Interviewer: This site mixes greasy side chains, charged lysines and a strand whose backbone can accept a partner, so a binder must cover hydrocarbon without leaving polar groups stranded. The target is a response regulator receiver domain-containing protein from Kriegella, and the binder is a 65-residue miniprotein.

Target: MKKVETVYIIDDDEIAIFCIKKSLKQIAFCDNLIIFNDGITALDHFVKLAKNNIKSSSIIFLDINMPEMSGWHFLEELKNISGNEAGKDGIYVMSSSLDVADIEKVHNNSLATKFLPKPVTSALLLDIF

Starting binder: PPPTRETLEAEKAVLREMIRRDREEAIERGNYYEEDGAEIYGPEIDEDDMEYLEYFEEVYRALNQ

Predicted structure:
Amino acid sequence: MKKVETVYIIDDDEIAIFCIKKSLKQIAFCDNLIIFNDGITALDHFVKLAKNNIKSSSIIFLDINMPEMSGWHFLEELKNISGNEAGKDGIYVMSSSLDVADIEKVHNNSLATKFLPKPVTSALLLDIF
Amino acid sequence: PPPTRETLEAEKAVLREMIRRDREEAIERGNYYEEDGAEIYGPEIDEDDMEYLEYFEEVYRALNQ
């Protein structure tokens, strides 16, 4: 399994965040785990990285249903700021529901790698990675 | 029998307490800090019991139905 320098979790649900955090730590997936509980604060972070020309390997776990800035809106803004640099090792879009329209939107999004049903478990991660 | 809303709220509170304790332990080990609106965890491995995680996952699914 290739180790990733940084994993981001962007999700407003602390319970969902905890599930992912524990699953990632159980399999020793990354050196740094960075958690944002809203898309606006997360986007500001990536703006700063882009302005300082900071490049690194990263994976992003991104929830669709967040207040104020949805995961879809976040993806649009992220593409404008850094193209394909942020989350270049994968952007995994998460949802609590298996909505076909959302699954299709992930498949058609230029930045998104894959749709993941929540909860994101160790078994799911091992099946993917 | 299927859980009631009151039962699910009580389980949600248990989950929140588990989350709080986990964060406190990470703080004590120097494996957690906050910066610019982010929570940051270092490289330490968590070797929790699989039954513990399975319980958490089951409650999470019930809360999102």

What kind of evidence are we discussing?

Designer: Every structure and binding effect here is computed, not measured. Each variant is compared with the working design, meaning the best binder so far.

Interviewer: What does Glu39→Gln do in the binder's second strand?

Designer: It is predicted to be neutral and is not kept. Gln39 retains the backbone hydrogen bond with target Ile35, adds packing there and hydrogen-bonds to target Asn37, but these additions bring no evident advantage.

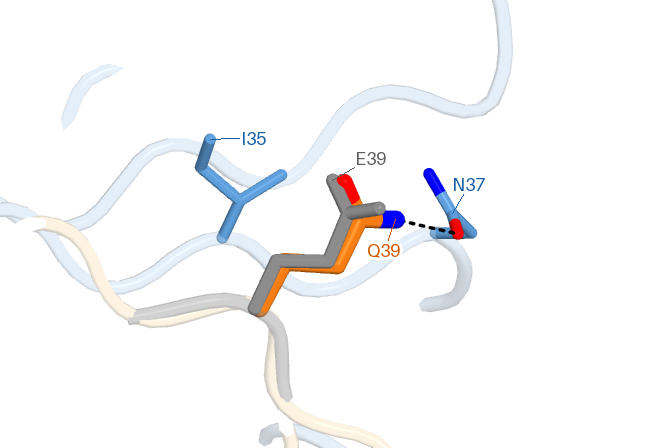
Glu39→Gln beside target Ile35 and Asn37, with the old side chain gray, the new one orange and target residues blue. Here and below, any dashes link polar atoms that lie close in one sampled model; the description keeps to bonds found in a majority of the models.

Interviewer: And Gly42→Glu, in the loop after that strand?

Designer: It scores below the working design. Glycine's backbone hydrogen bond to target Lys25 disappears, and the glutamate only grazes target Asp31, apparently a poor exchange.

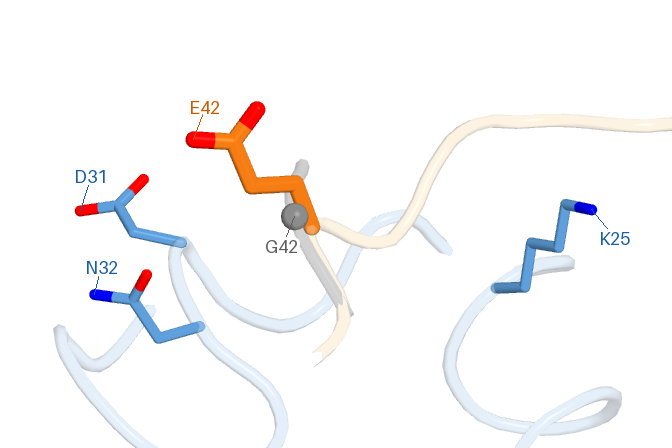
Gly42→Glu with target Lys25, Asp31 and Asn32.

Interviewer: What about Ala38→Phe, in the second strand?

Designer: The calculation disfavors it. Alanine rests against target Phe36, while phenylalanine also reaches target Ile34 and His45. Binder Asp46 loses its salt bridge to target Lys21, so accommodating the ring may disturb the fit elsewhere.

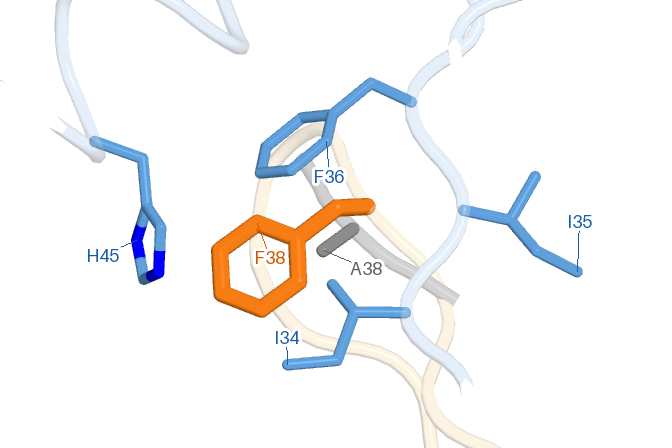
Ala38→Phe with target Ile34, Phe36 and His45.

Interviewer: How does Asn64→Ser fare, at the end of the second helix?

Designer: It scores level with the working design, so asparagine stays. The shorter serine scarcely reaches target Ser96, suggesting that asparagine's packing there contributes little.

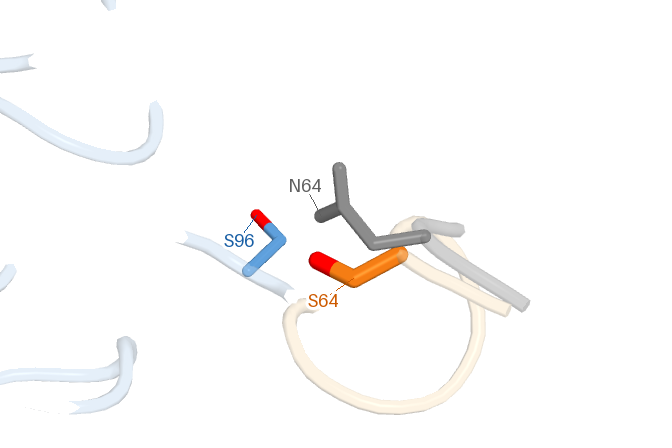
Asn64→Ser beside target Ser96.

Interviewer: What happens with Tyr41→Trp, in the second strand?

Designer: The modelled interaction gets stronger, and Trp41 enters the working design. It preserves tyrosine's packing against target Lys21 and Ile35 and the backbone bond with target Leu33, and now packs against that leucine too. The broader ring probably covers this hydrophobic patch more fully.

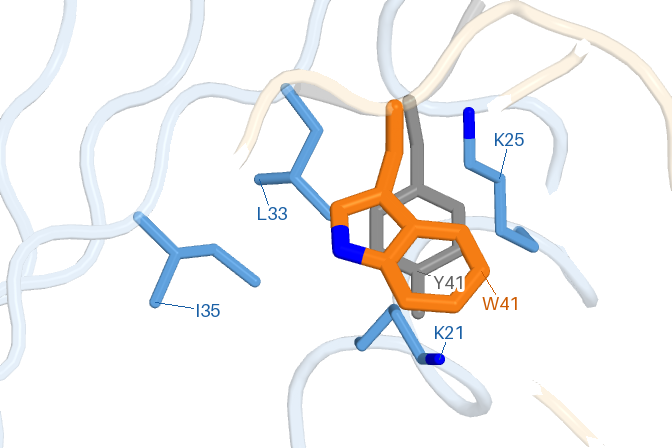
Tyr41→Trp with target Lys21, Leu33 and Ile35.

Interviewer: On that background, what does Gly42→Trp do?

Designer: It is predicted to impair binding severely. The ring contacts target Leu24, Lys25, Cys30 and Leu33, but glycine's hydrogen bond is gone, and binder Asp22 loses target Phe18 and Lys21. The local packing seems to come at the expense of the binder's overall seating.

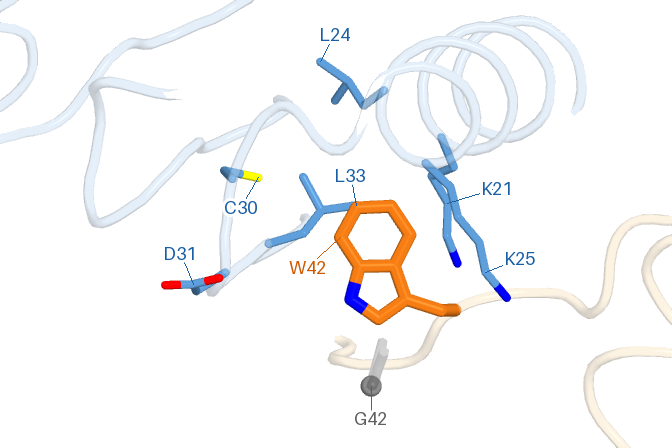
Gly42→Trp near target Leu24, Lys25, Cys30 and Leu33, with the old binder laid onto the new pose.

Interviewer: And Trp41→Gly?

Designer: That scores far below the working design. The backbone bond with target Leu33 survives, but all the ring's packing vanishes. Strand pairing alone appears insufficient here.

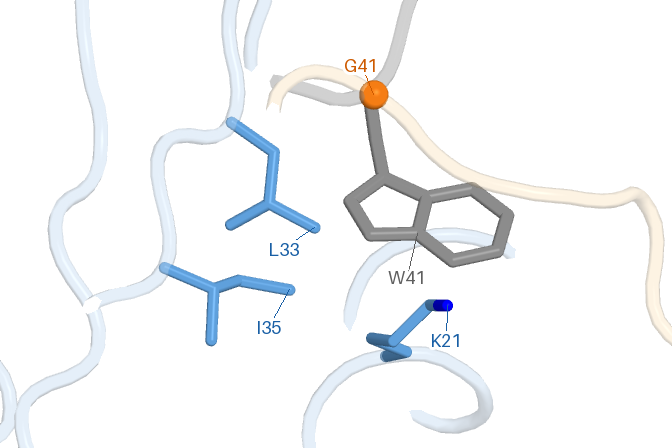
Trp41→Gly with target Lys21, Leu33 and Ile35.

Interviewer: In the first helix, what comes of Arg16→Ile?

Designer: It is predicted to improve binding and is carried forward with Trp41. Arginine packs against target Glu14 and forms a salt bridge with it. Isoleucine gives up the bridge, keeps the packing and adds target Ile15. Water competes for charged groups, which may explain why hydrophobic contact is worth more here.

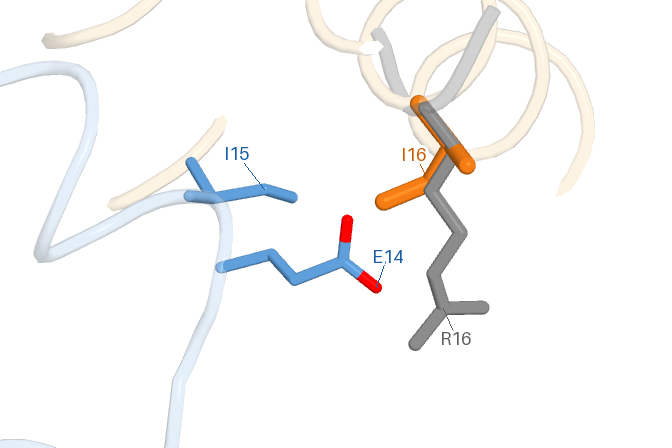
Arg16→Ile beside target Glu14 and Ile15.

Interviewer: How about Ala38→Asn?

Designer: The modelled interaction weakens. Both residues lie against target Phe36, so the contacts offer little explanation. Taken with the phenylalanine result, this suggests a preference for a small side chain.

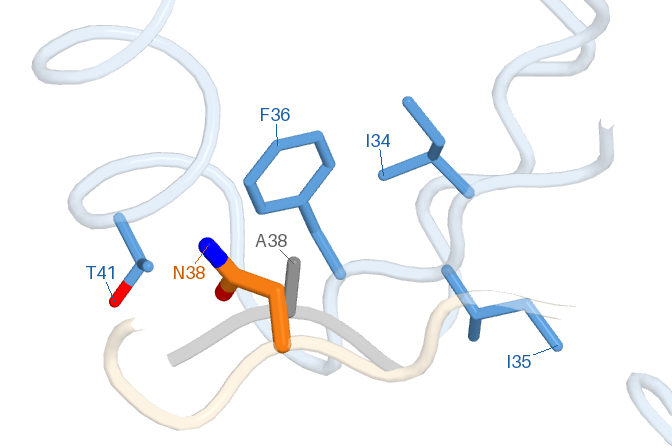
Ala38→Asn with target Ile34, Phe36 and Thr41.

Interviewer: What does Leu53→Gln do in the second helix?

Designer: It is predicted to be deleterious. Leucine touches target Cys19 and Lys22. Glutamine keeps the lysine contact and hydrogen-bonds to target Gln26, but leaves the cysteine. The new bond apparently cannot repay the lost nonpolar packing.

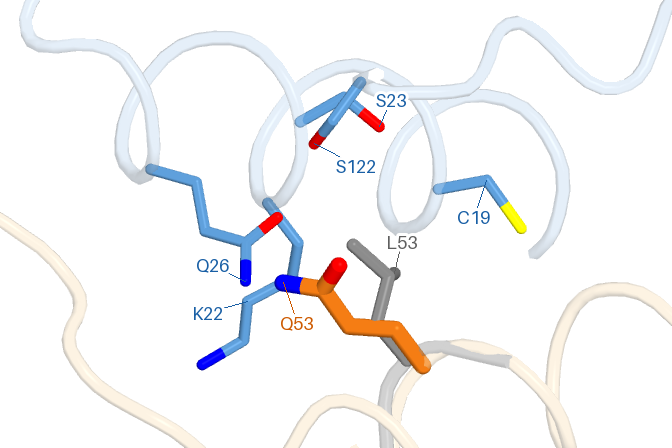
Leu53→Gln with target Cys19, Lys22 and Gln26.

Interviewer: And Glu44→Val, in the loop?

Designer: The calculation shows no real preference, and glutamate stays. Either residue only brushes target Lys25, so this side chain probably matters little to the interface.

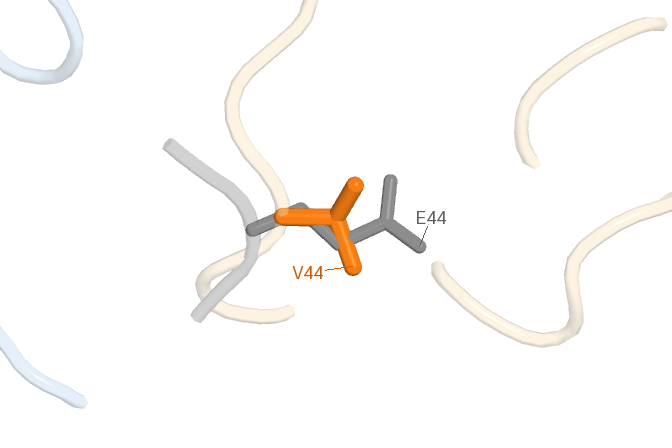
Glu44→Val, with no target residue close enough to be drawn.

Interviewer: Where does Trp41→Gln land?

Designer: Below the working design. Glutamine keeps the backbone bond and packing with target Leu33 and hydrogen-bonds to target Lys21, but loses target Ile35. Across the residues seen at this position, a broad aromatic surface seems to suit the patch best.

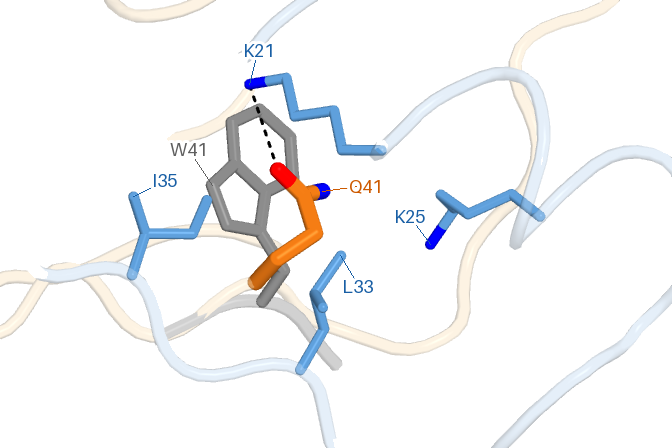
Trp41→Gln with target Lys21, Leu33 and Ile35.

Interviewer: What is the effect of Gly42→Pro?

Designer: The modelled interaction gets much weaker. The hydrogen bond to target Lys25 gives way to a glancing contact with target Asp31. Proline lacks an amide hydrogen and restricts the backbone, so it may be unable to follow glycine's path.

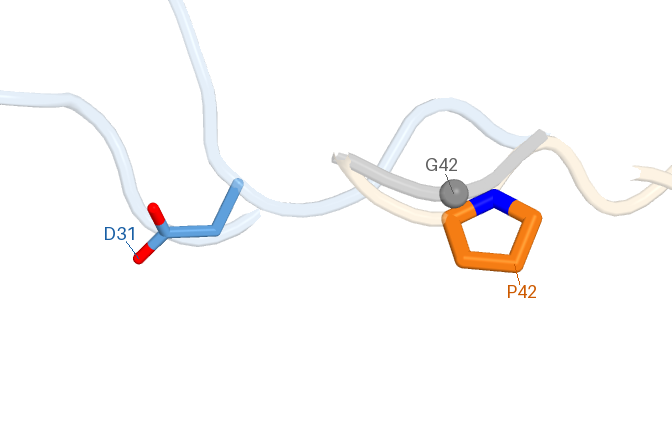
Gly42→Pro beside target Asp31.

Interviewer: And Gly42→Glu, now with binder Ile16 and Trp41 present?

Designer: It is disfavored again, losing the bond to target Lys25 and hardly meeting target Asp31. Charged, aromatic and cyclic replacements all score lower, which suggests that the loop depends on glycine's small size or backbone freedom.

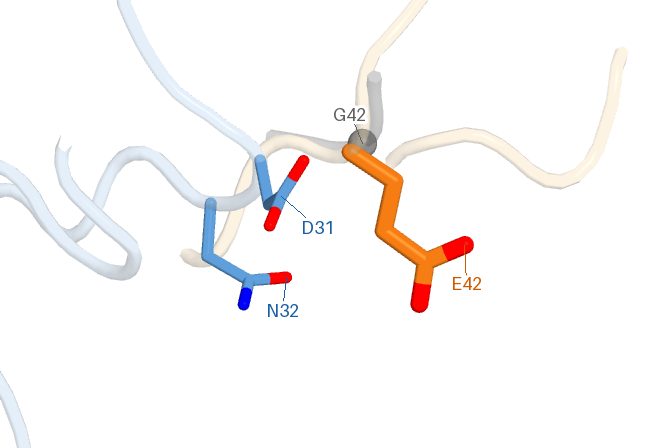
Gly42→Glu with target Asp31 and Asn32.

Interviewer: What about Phe56→Lys, in the second helix?

Designer: It is predicted to be strongly deleterious. Phenylalanine lies against target Phe18, whereas lysine finds no stable partner. Binder Tyr60 and Asn64 also lose their packing on target Ser96, and the tyrosine loses its hydrogen bond to target Lys118, so the disturbance seems to spread along the helix.

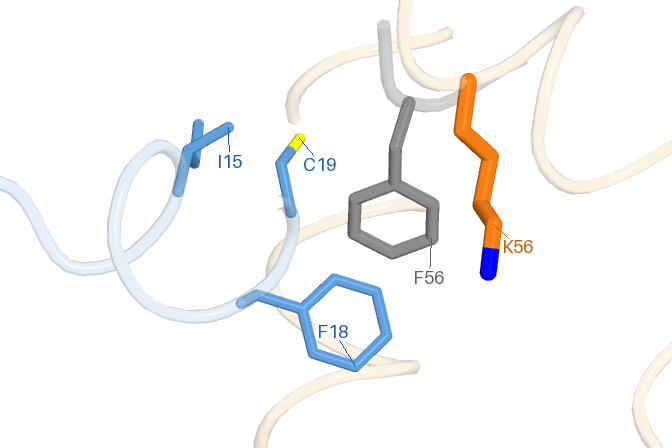
Phe56→Lys with target Ile15, Phe18 and Cys19.

Interviewer: One residue along, how does Glu57→Leu fare?

Designer: It is predicted to impair binding. Leucine keeps the contact with target Pro119 but trades target Thr121 for Cys19, while binder Tyr60 loses its packing against target Ser96. Those losses may outweigh the added hydrophobic contact.

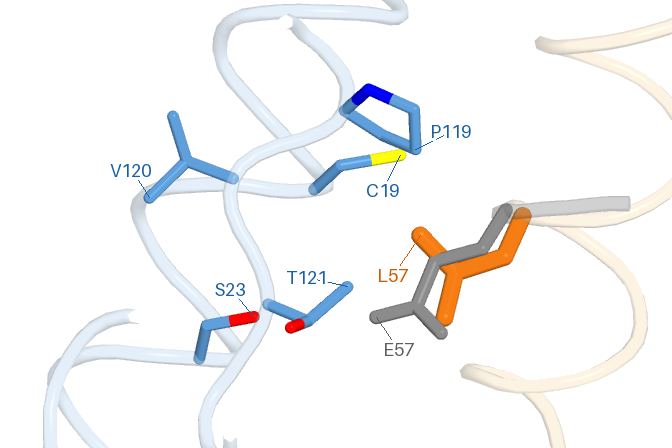
Glu57→Leu with target Cys19, Pro119 and Thr121.

Interviewer: And Phe56→Glu?

Designer: This variant scores below the working design. Glutamate abandons target Phe18 and merely skims target Gln26, Thr121 and Ser122. Since both charges are disfavored here, the likely common cause is the missing nonpolar ring.

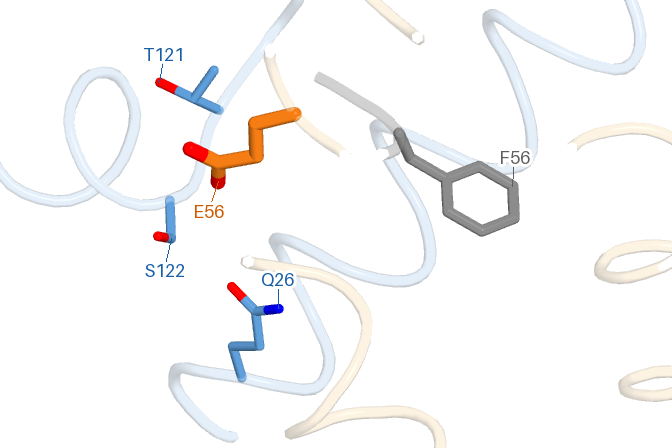
Phe56→Glu near target Gln26, Thr121 and Ser122, with the old binder laid onto the new pose.

Interviewer: What does Lys12→Ala do in the first helix?

Designer: Predicted binding is essentially unchanged, so lysine remains. Neither residue makes more than marginal contact with target Ile15, consistent with a position on the rim.

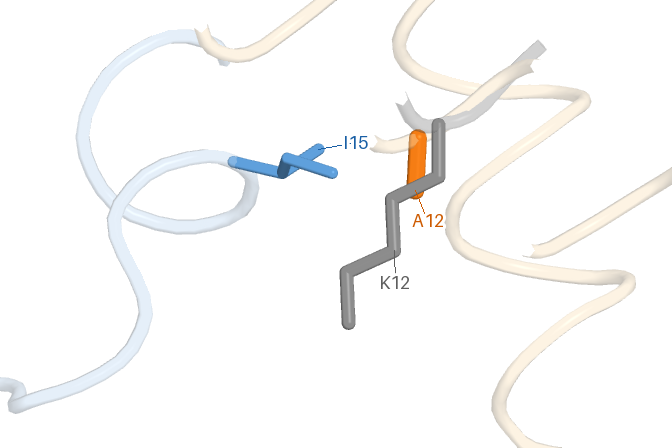
Lys12→Ala beside target Ile15.

Interviewer: How about Pro43→Met, in the loop?

Designer: The calculation favors it, and it joins the working design. Proline rests on target Asp31, whereas methionine reaches target Leu24, Lys25, Cys30 and Leu33. Tryptophan at binder position 42 touches those same residues yet scores far lower. A flexible side chain at 43 plausibly fills this largely hydrophobic patch while leaving the glycine in place.

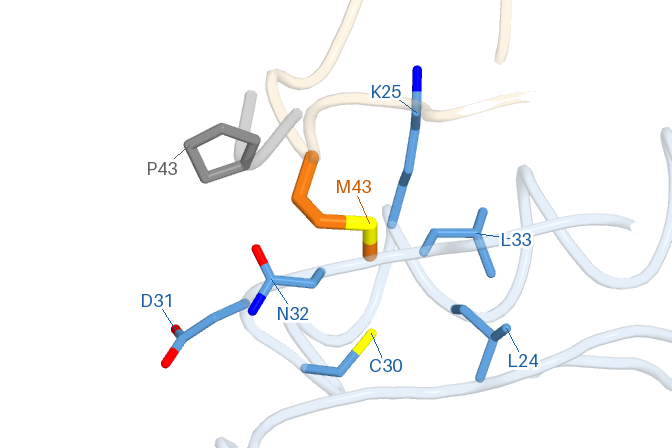
Pro43→Met with target Leu24, Lys25, Cys30, Asp31 and Leu33.

Interviewer: Which design comes out best overall?

Designer: The one carrying Arg16→Ile + Tyr41→Trp + Pro43→Met. It scores far above the starting binder, and its interface is predicted with confidence.

Final binder: PPPTRETLEAEKAVLIEMIRRDREEAIERGNYYEEDGAEIWGMEIDEDDMEYLEYFEEVYRALNQ

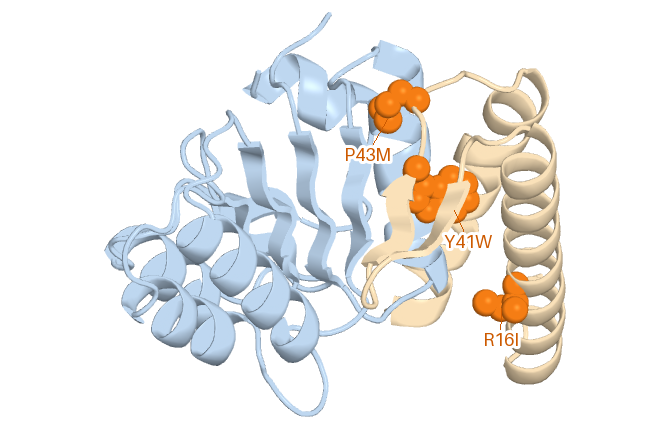
The whole final complex, with the target pale blue, the binder pale orange and binder side chains Ile16, Trp41 and Met43 as orange spheres.

Interviewer: What does this target want from a binder?

Designer: The predictions favor a paired strand flanked by well-placed hydrophobic side chains. Binder positions 39 and 41 make backbone bonds with target Ile35 and Leu33. Around that pairing, they favor a small residue at binder position 38, a large aromatic at 41, glycine at 42 and a flexible nonpolar side chain such as methionine at 43.

On the binder's helices, they favor isoleucine at 16 against target Glu14 and Ile15, leucine at 53 against target Cys19 and Lys22, and phenylalanine at 56 against target Phe18. Glutamate is preferred to leucine at 57. In the model, binder Asp22 and Asp49 pair with target lysines, and binder Ile19 and Tyr60 pack broadly, though no variant tests those positions.

The calculations argue against replacing binder Gly42, enlarging Ala38, removing the ring at 41, or putting polar or charged residues at 53 and 56. The substitutions at binder positions 12, 39, 44 and 64 make little predicted difference. Extra contacts alone are an unreliable guide, so each should be weighed against what the rest of the interface gives up.